Reading the interface between a nanobody and a Paenibacillus BIG2 domain-containing protein

The target, a BIG2 domain-containing protein from Paenibacillus or possibly one domain of it: MRNHGKKKITVGVEDTRTLRIPLKPGLSVLKCISGNAEVLECTHDRTTVSITGLRPGVTTVCVIIGANGRPAMQLVYAVRVVEQDEE

The starting binder, a nanobody of 124 residues: EVQLVESGGGLVRAGGSLRLSCAASLRPSDRPSIIIGWFRQDPGKEREFVAAIFWIDGDTSYPDSVKGRFTISKDNARNAVYLQMNNLKPEDTAVYYCAVGGFELRSESSYKYWGQGTQVTVSS

Co-folded model of the target and the binder:
């Protein structure tokens, strides 16, 4: 796994973590893309991305940012999905 | 280190077409987070954004000056990116560079690795 400059995020299986995306004025989140849909899924609104863990593993979430449907930037999060502890 | 090699430049009359190629030495682990772009440069000027493609999903972006005439595409098997340039105009004359980066697709400074460039000359 290559992780230069990427933010690292941990999410539990069946948990959802919501990230507020740093945006320059006039920009919004256009889409999010899971690097491995078996490990996690993501959804978004204009300013946030929500990551739901599905199965233990490591992958990425790519966040496409832009205006008026035109992409301008990409952010990448390295995400580790872990099993939750239980007794 | 990423190595980039452009090819396909040359001399063409206005209204003609050229197809540029960019061979990239990409590692599979780097591909999901890669943007590959084409820029062009007139002597004495800053590089101008021409096209970009997001490797993860193949989505593309173009400035208005080339939209509808230029098409960027990728070939996963060859680790290559192409720029199809149609209806060329004399103002398209420039050295064309491919580049790998970055987080801002139109910002020259966000691209880390660059090719050597290939000359495109469009005559009247």
């Amino acid at each position: 796994m290559r992780n230069h400059g990427k933010k690292k995020i941990t999410v539990g299986v069946e948990d959802t973590r919501t990230l507020r995306i740093p945006l320059k004025p006039g920009l919004s989140v256009l889409k999010c893309i899971s690097g491995n849909a078996e490990v996690l899924e993501c959804t978004h609104d204009r300013t946030t991305v929500s990551i739901t863990g599905l199965r233990p593993g490591v992958t990425t979430v790519c966040v496409i940012i832009g205006a008026n449907g035109r992409p301008a930037m990409q952010l990448v999060y390295a995400v580790r999905v872990v099993e939750q502890d239980e007794e | 280190e990423v190595q980039l090699v452009e090819s396909g430049g040359g001399l063409v009359r206005a209204g003609g077409s050229l197809r540029l190629s960019c061979a990239a030495s990409l590692r599979p682990s780097d591909r999901p987070s890669i943007i590959i772009g084409w820029f062009r440069q007139d002597p004495g000027k800053e590089r101008e954004f021409v096209a970009a493609i997001f490797w993860i999903d193949g989505d593309t972006s173009y400035p208005d000056s080339v939209k509808g005439r230029f098409t960027i595409s990728k070939d996963n098997a060859r680790n290559a990116v192409y720029l199809q340039m149609n209806n060329l105009k004399p103002e398209d004359t420039a050295v064309y560079y491919c580049a790998v980066g970055g987080f801002e697709l139109r910002s020259e400074s966000s691209y880390k690795y660059w090719g050597q460039g290939t000359q495109v000359t469009v005559s009247s």

Residues are numbered sequentially along each chain, without an antibody numbering scheme. The site lies mainly on the target's strands. A stretch from Arg70 to Val76 offers exposed backbone for hydrogen bonding, Ile33, Ile64 and Pro71 supply nonpolar surface, and Lys31 and Arg70 bring positive charge. All three of the binder's variable loops, CDR1, CDR2 and CDR3, reach this face. Every structure and binding outcome here is predicted by computation, and none is measured.

The starting binder is the current lead, and the first candidate makes Thr60Ala in its CDR2, where the threonine only grazes the target's Pro71. Predicted affinity is essentially unaltered. The alanine has no lasting target contact, so the threonine's light touch probably contributes little. The substitution is not kept.

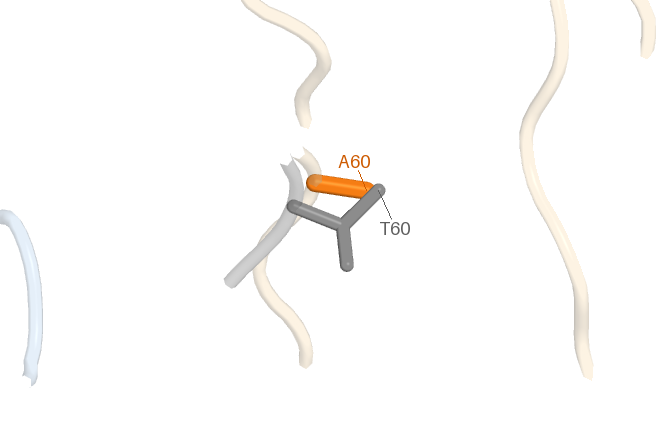
Thr60Ala, with no target residue close enough to draw; close-ups show the old side chain in gray, the new one in orange and target residues in blue. Each close-up shows one of several predicted models, with close polar atoms joined by dashes; the text counts only contacts that most of the models share.

Arg27Gly removes a CDR1 side chain that has no steady contact with the target. The candidate is predicted to bind no differently. Glycine makes no contact either, which suggests that this position lies outside the working interface. The current lead stands.

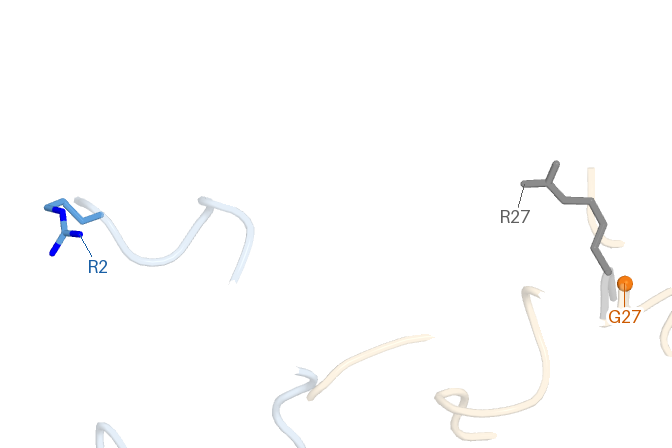
Arg27Gly, with the target's Arg2.

The next candidate pairs Ser33His in CDR1 with Phe103Glu in CDR3. Both original residues hydrogen-bond to the target's Gln74 through backbone, and the serine also rests against Val76. Modelled binding stays about level. Both bonds survive, and the histidine touches the target's Thr60 as well as Val76. Backbone bonds can outlast a change of side chain, which may explain the tolerance. Neither substitution is kept.

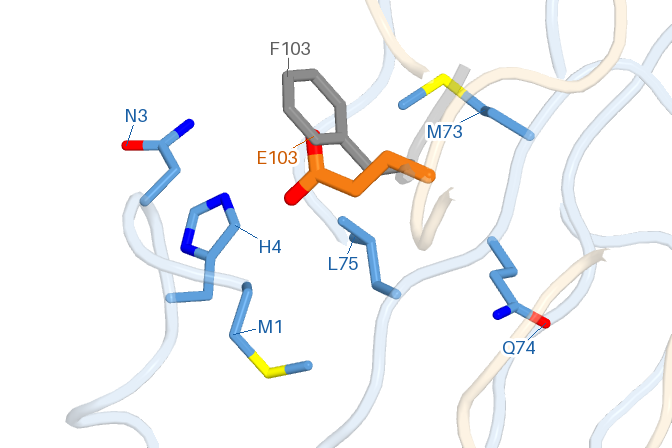
Phe103Glu, with target residues including His4, Met73, Gln74 and Leu75.

Ile35Leu rearranges the branching of a CDR1 side chain that lies against the target's Gln74. In the prediction, it seems to leave affinity intact. Leucine only brushes Gln74, so close packing here is probably dispensable. The current lead is unchanged.

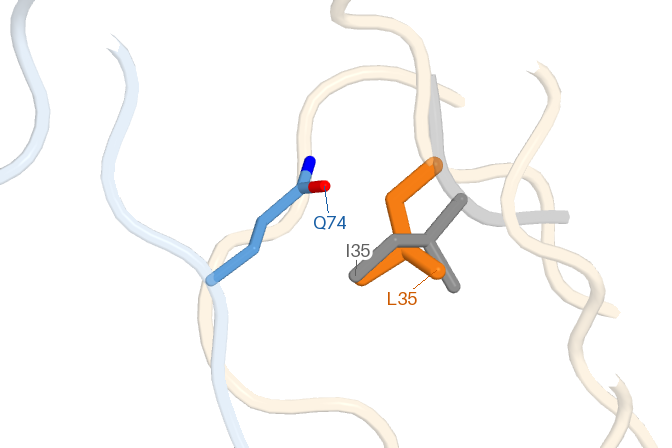
Ile35Leu, with the target's Gln74.

Ile35Val shortens the same side chain and comes with Leu105Asn in CDR3. The leucine sits against the target's Pro71 and Ala72 and shares a backbone hydrogen bond with Ala72. The pair is expected to lower affinity sharply and is discarded. The binder can no longer be placed reliably. A polar amide may suit that nonpolar patch poorly, although the valine's share of the loss is unknown.

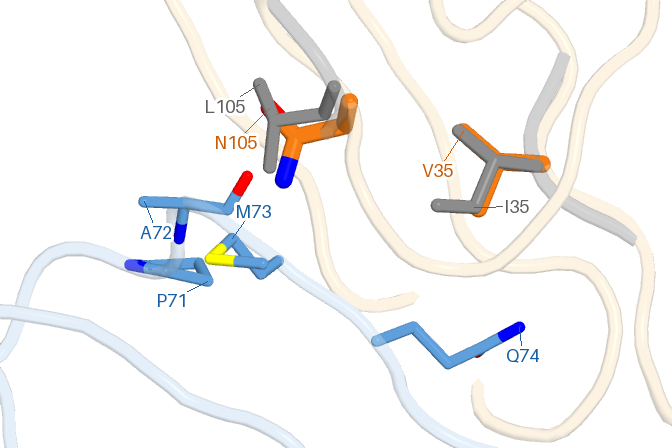
Leu105Asn and Ile35Val laid onto the earlier pose, with the target's Pro71, Ala72, Met73 and Gln74.

Ser33Asn, Asp57Ser and Leu105Tyr alter all three loops. The serine contacts the target's Gln74 and Val76, the aspartate forms a salt bridge with Lys31 and touches Ile33, and the leucine covers Pro71 and Ala72. Of the two designs, the better predicted binder is the current lead, which stays. The candidate has no dependable binding geometry. Losing the charge pair or crowding the leucine's patch could be responsible, but no substitution is isolated.

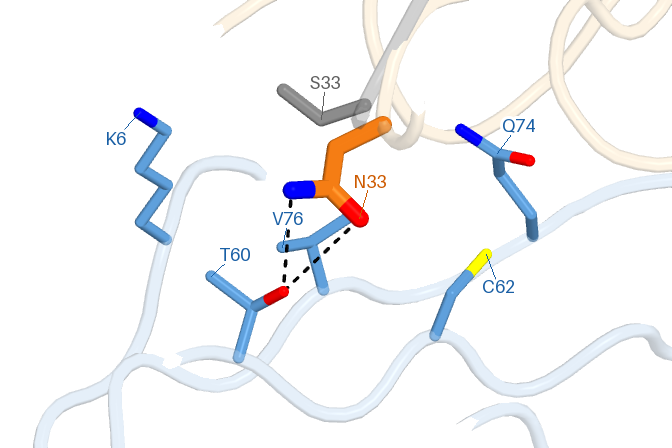
Ser33Asn, with the target's Lys6, Thr60, Cys62, Gln74 and Val76.

Ser61Phe puts an aromatic ring in CDR2, where the serine makes only glancing contact with the target's Pro71. Predicted affinity is severely compromised, and the candidate is dropped. No convincing complex emerges. There is probably too little room for a ring beside Arg70 and Pro71, a reminder that a light contact need not mean spare space.

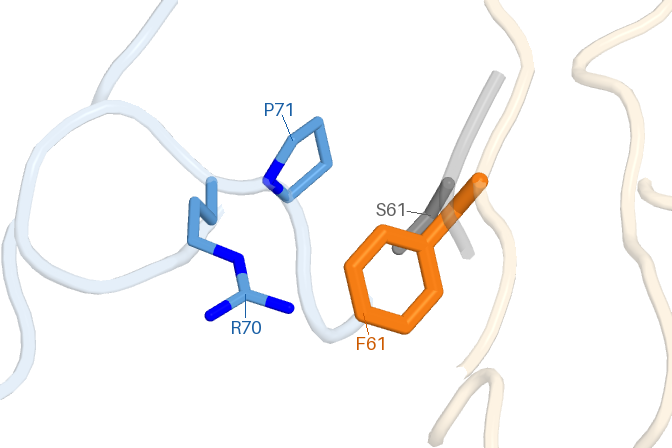
Ser61Phe, with the target's Arg70 and Pro71.

Asp59Ser replaces a CDR2 aspartate that forms a salt bridge with the target's Lys31. The substitution is predicted to make the nanobody bind better, and this candidate becomes the current lead. The serine just reaches Pro71, while the binder's Phe54 gains contact with Met73. Since the binder's Asp57 already pairs with Lys31, a second carboxylate may have cost more in shed water and mutual repulsion than it repaid.

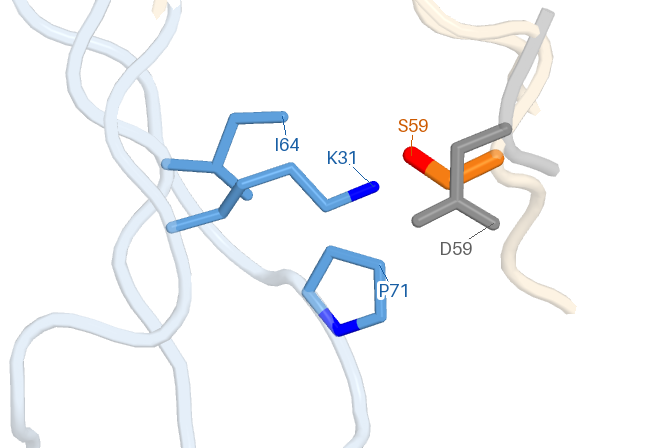
Asp59Ser, with the target's Lys31, Ile64 and Pro71.

Arg106Glu and Glu108Ile both change CDR3. Neither original residue has a steady target contact in the current lead, though Arg106 lay near the target's Arg70 in the starting complex. Predicted binding rises, and both are carried forward. Glu106 forms a salt bridge with Arg70, the binder's Ser61 and Tyr62 gain hydrogen bonds to that arginine, and Gly102 gains a backbone bond to Gln74. Ile108 makes no lasting contact. Charge complementarity is the likelier explanation, but the substitutions are not tested separately.

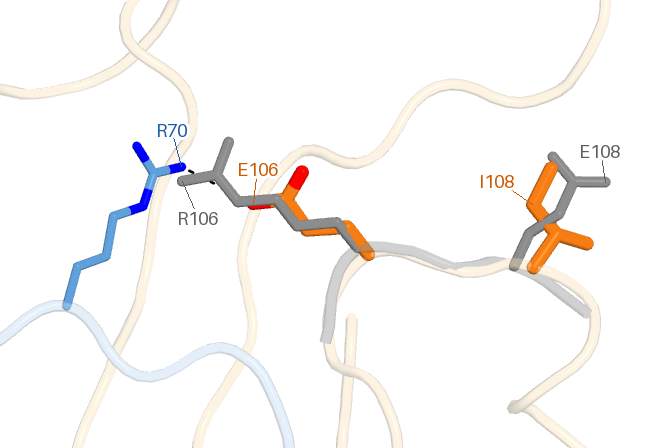
Arg106Glu and Glu108Ile, with the target's Arg70.

The following candidate combines Ser33Arg and Ser59Pro. The binder's Ser33 contacts the target's Gln74 and Val76, while Ser59 skims Lys31, Ile64 and Pro71. In the model, the pair seems to diminish affinity greatly, and it is set aside. Arginine keeps the serine's contacts and proline settles against Ile64, so the contacts do not explain the loss. Proline might strain CDR2, or arginine might be unwelcome near the target's Lys6.

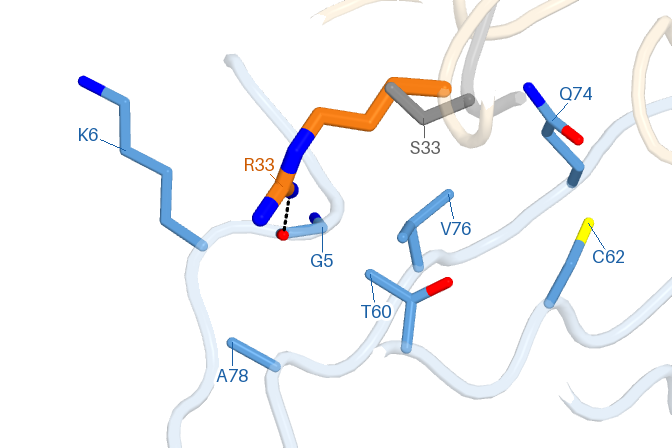
Ser33Arg, with target residues including Lys6, Thr60, Cys62, Gln74 and Val76.

Ile35Glu, Ser59Asp and Ser109Gly come together. The isoleucine lies against the target's Gln74, Ser59 lightly touches the area around Lys31, and Ser109 in CDR3 has no steady contact. These substitutions are expected to lower affinity steeply, and none is kept. The binder's placement becomes uncertain. Restoring Asp59 undoes an earlier gain, and Glu35 may bury a charge without a partner, but their effects cannot be separated from the glycine's.

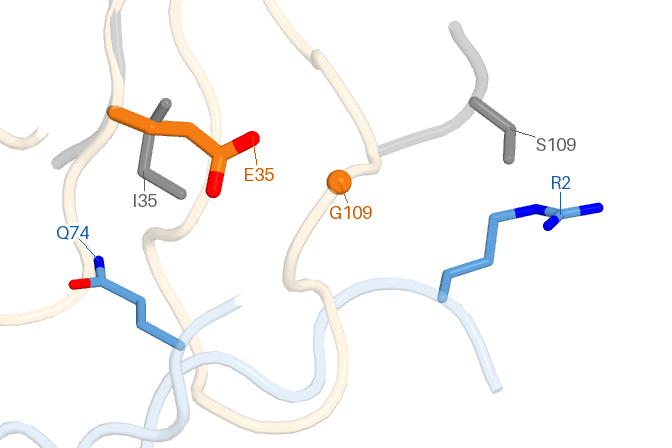
Ile35Glu and Ser109Gly laid onto the earlier pose, with the target's Arg2 and Gln74.

Phe54Asn replaces the CDR2 ring that spans the target's Ile64, Pro71, Met73 and Gln74. Between the current lead and this candidate, the better predicted binder is by far the current lead, which is retained. The candidate finds no reliable position on the target. With only one substitution, the loss belongs to position 54, probably because a small polar amide cannot cover this broad, largely nonpolar surface.

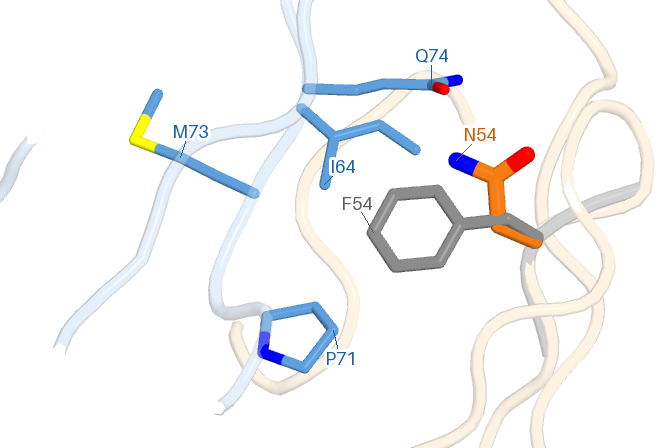
Phe54Asn laid onto the earlier pose, with the target's Ile64, Pro71, Met73 and Gln74.

Another candidate combines Ile35Ala, Thr60Ala and Gly102Ser. The isoleucine rests on the target's Gln74, the threonine grazes Pro71, and the glycine in CDR3 makes a backbone hydrogen bond to Gln74. Predicted affinity is improved, and all three enter the current lead. Both alanines touch the target lightly, and Ser102 keeps the bond. The binder's Phe54, Asp57 and Ser59 gain packing against Ala72, Lys31 and Pro71 respectively, while Ser33 leaves Val76. Smaller side chains may let CDR2 settle closer, though Thr60Ala alone made no difference earlier and no single substitution can take the credit.

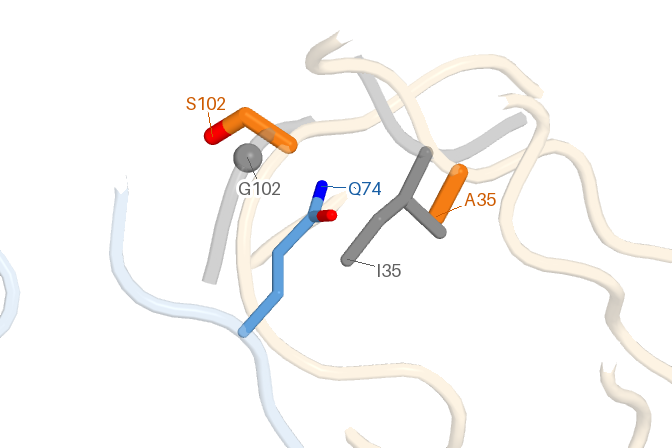
Gly102Ser and Ile35Ala, with the target's Gln74.

Phe54Tyr adds a hydroxyl to the ring covering the target's Ile64 and Pro71 through Gln74. It comes with Leu105Glu, at the residue that touches Pro71 and bonds to the Ala72 backbone. The pair is predicted to make the nanobody bind far worse and is not adopted. No trustworthy arrangement is found. Both substitutions bring polar groups to a nonpolar patch, and either could be responsible.

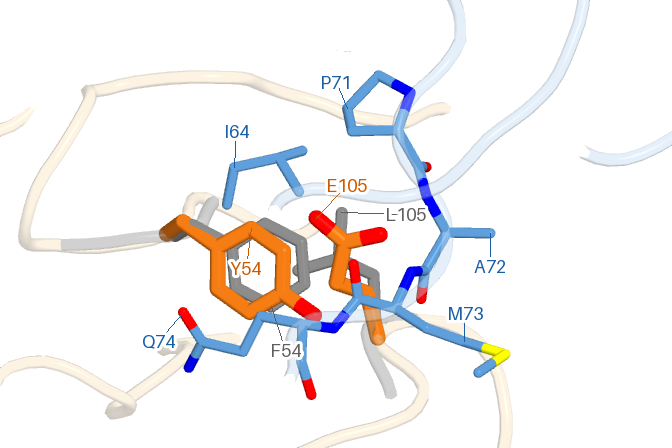
Phe54Tyr and Leu105Glu laid onto the earlier pose, with the target's Ile64 and Pro71 through Gln74.

Ile34Thr and Ile36Met change CDR1, where Ile34 brushes the target's Gln74 and Ile36 has no steady contact. Modelled binding rises, making this the current lead. Neither new residue holds a target contact. The binder's Ser33 and Ser102 actually lose their backbone bonds to Gln74, and Glu104 leaves Met73. The contacts do not account for the gain, which might instead reflect how the loop is supported from within.

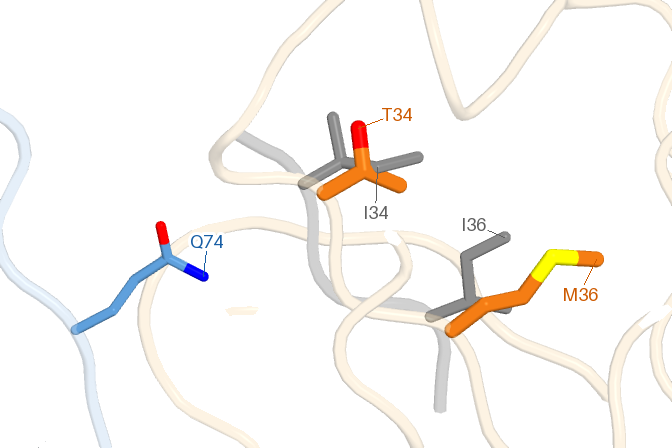
Ile34Thr and Ile36Met, with the target's Gln74.

Phe54Thr and Phe103Ala remove two rings. Phe54 covers the patch around the target's Ile64 and Pro71, while Phe103 now lies against His4 and Val76 and keeps its backbone bond to Gln74. By prediction, the pair seems to diminish affinity greatly, and the current lead stays. Thr54 touches only Gln74, and Ala103 retains only the backbone bond. The binder gains hydrogen bonds from Ser61 to Pro71 and Ser102 to Gln74, plus a salt bridge from Glu104 to Lys24, but these apparently cannot replace the lost packing. Position 54 is the stronger suspect, given the Phe54Asn result.

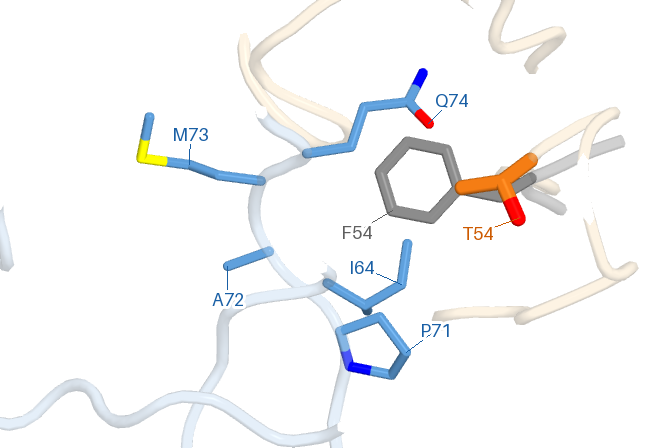
Phe54Thr, with the target's Ile64, Pro71, Ala72, Met73 and Gln74.

Ala60Ser, Ser102Gly and Glu106Gln are applied together. The alanine grazes the target's Pro71, the serine has no steady contact at this stage, and the glutamate pairs with Arg70. The combination is expected to lower affinity and is not kept. Ser60 still grazes Pro71, the binder's Gly102 and Ser33 regain backbone bonds to Gln74, and Glu104 returns to Met73. However, Gln106 loses the salt bridge, Ser61 loses its bond to Arg70, and the binder's Lys67 lies near that like charge. Weaker engagement of Arg70 is a plausible cause, though it is not isolated.

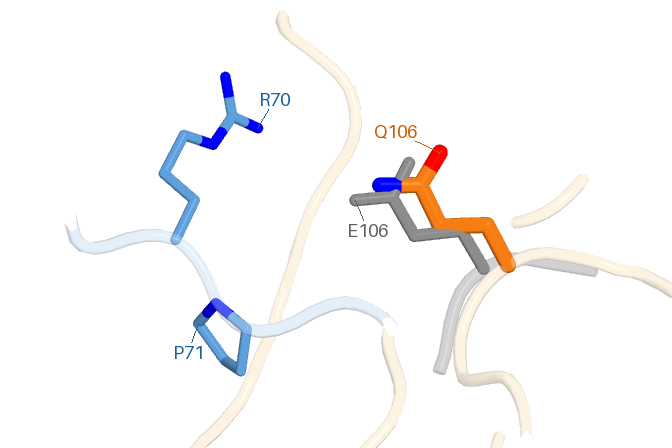
Glu106Gln, with the target's Arg70 and Pro71.

The best design overall is the candidate that introduced Ile34Thr and Ile36Met, which also carries Ile35Ala, Asp59Ser, Thr60Ala, Gly102Ser, Arg106Glu and Glu108Ile. It is predicted to bind far better than the starting nanobody, and its interface is modelled with confidence.

Its sequence is: EVQLVESGGGLVRAGGSLRLSCAASLRPSDRPSTAMGWFRQDPGKEREFVAAIFWIDGSASYPDSVKGRFTISKDNARNAVYLQMNNLKPEDTAVYYCAVGSFELESISSYKYWGQGTQVTVSS

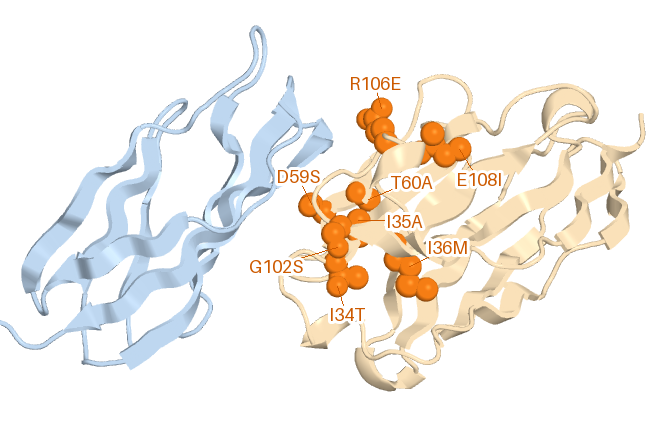
The whole final complex, with the target in pale blue, the binder in pale orange and the side chains that differ from the start as orange spheres.

For this target, the predictions favor a nonpolar core with well-placed acidic residues around it. The binder's position 54 wants phenylalanine across the target's Ile64 and Pro71 through Gln74. Leucine suits position 105 beside Pro71, where every replacement fared worse, though always alongside other substitutions. Positions 103 and 105 bond to the backbone of Gln74 and Ala72. Phe103 also covers His4 and Val76, although an earlier design tolerated glutamate there together with Ser33His. Around this core, the binder's Pro32 and Ile56 meet Cys62, Ile56 also meets Ile33, and Glu104 hydrogen-bonds to His4.

The favored charge pairs are the binder's Asp57 with the target's Lys31, and Glu106 with Arg70, supported by hydrogen bonds from Ser61 and Tyr62. Small, uncharged serines suit positions 59 and 61. The predictions argue against a second acid at 59, a bulky ring at 61, polar replacements at 54 or 105, and positive charge facing Arg70.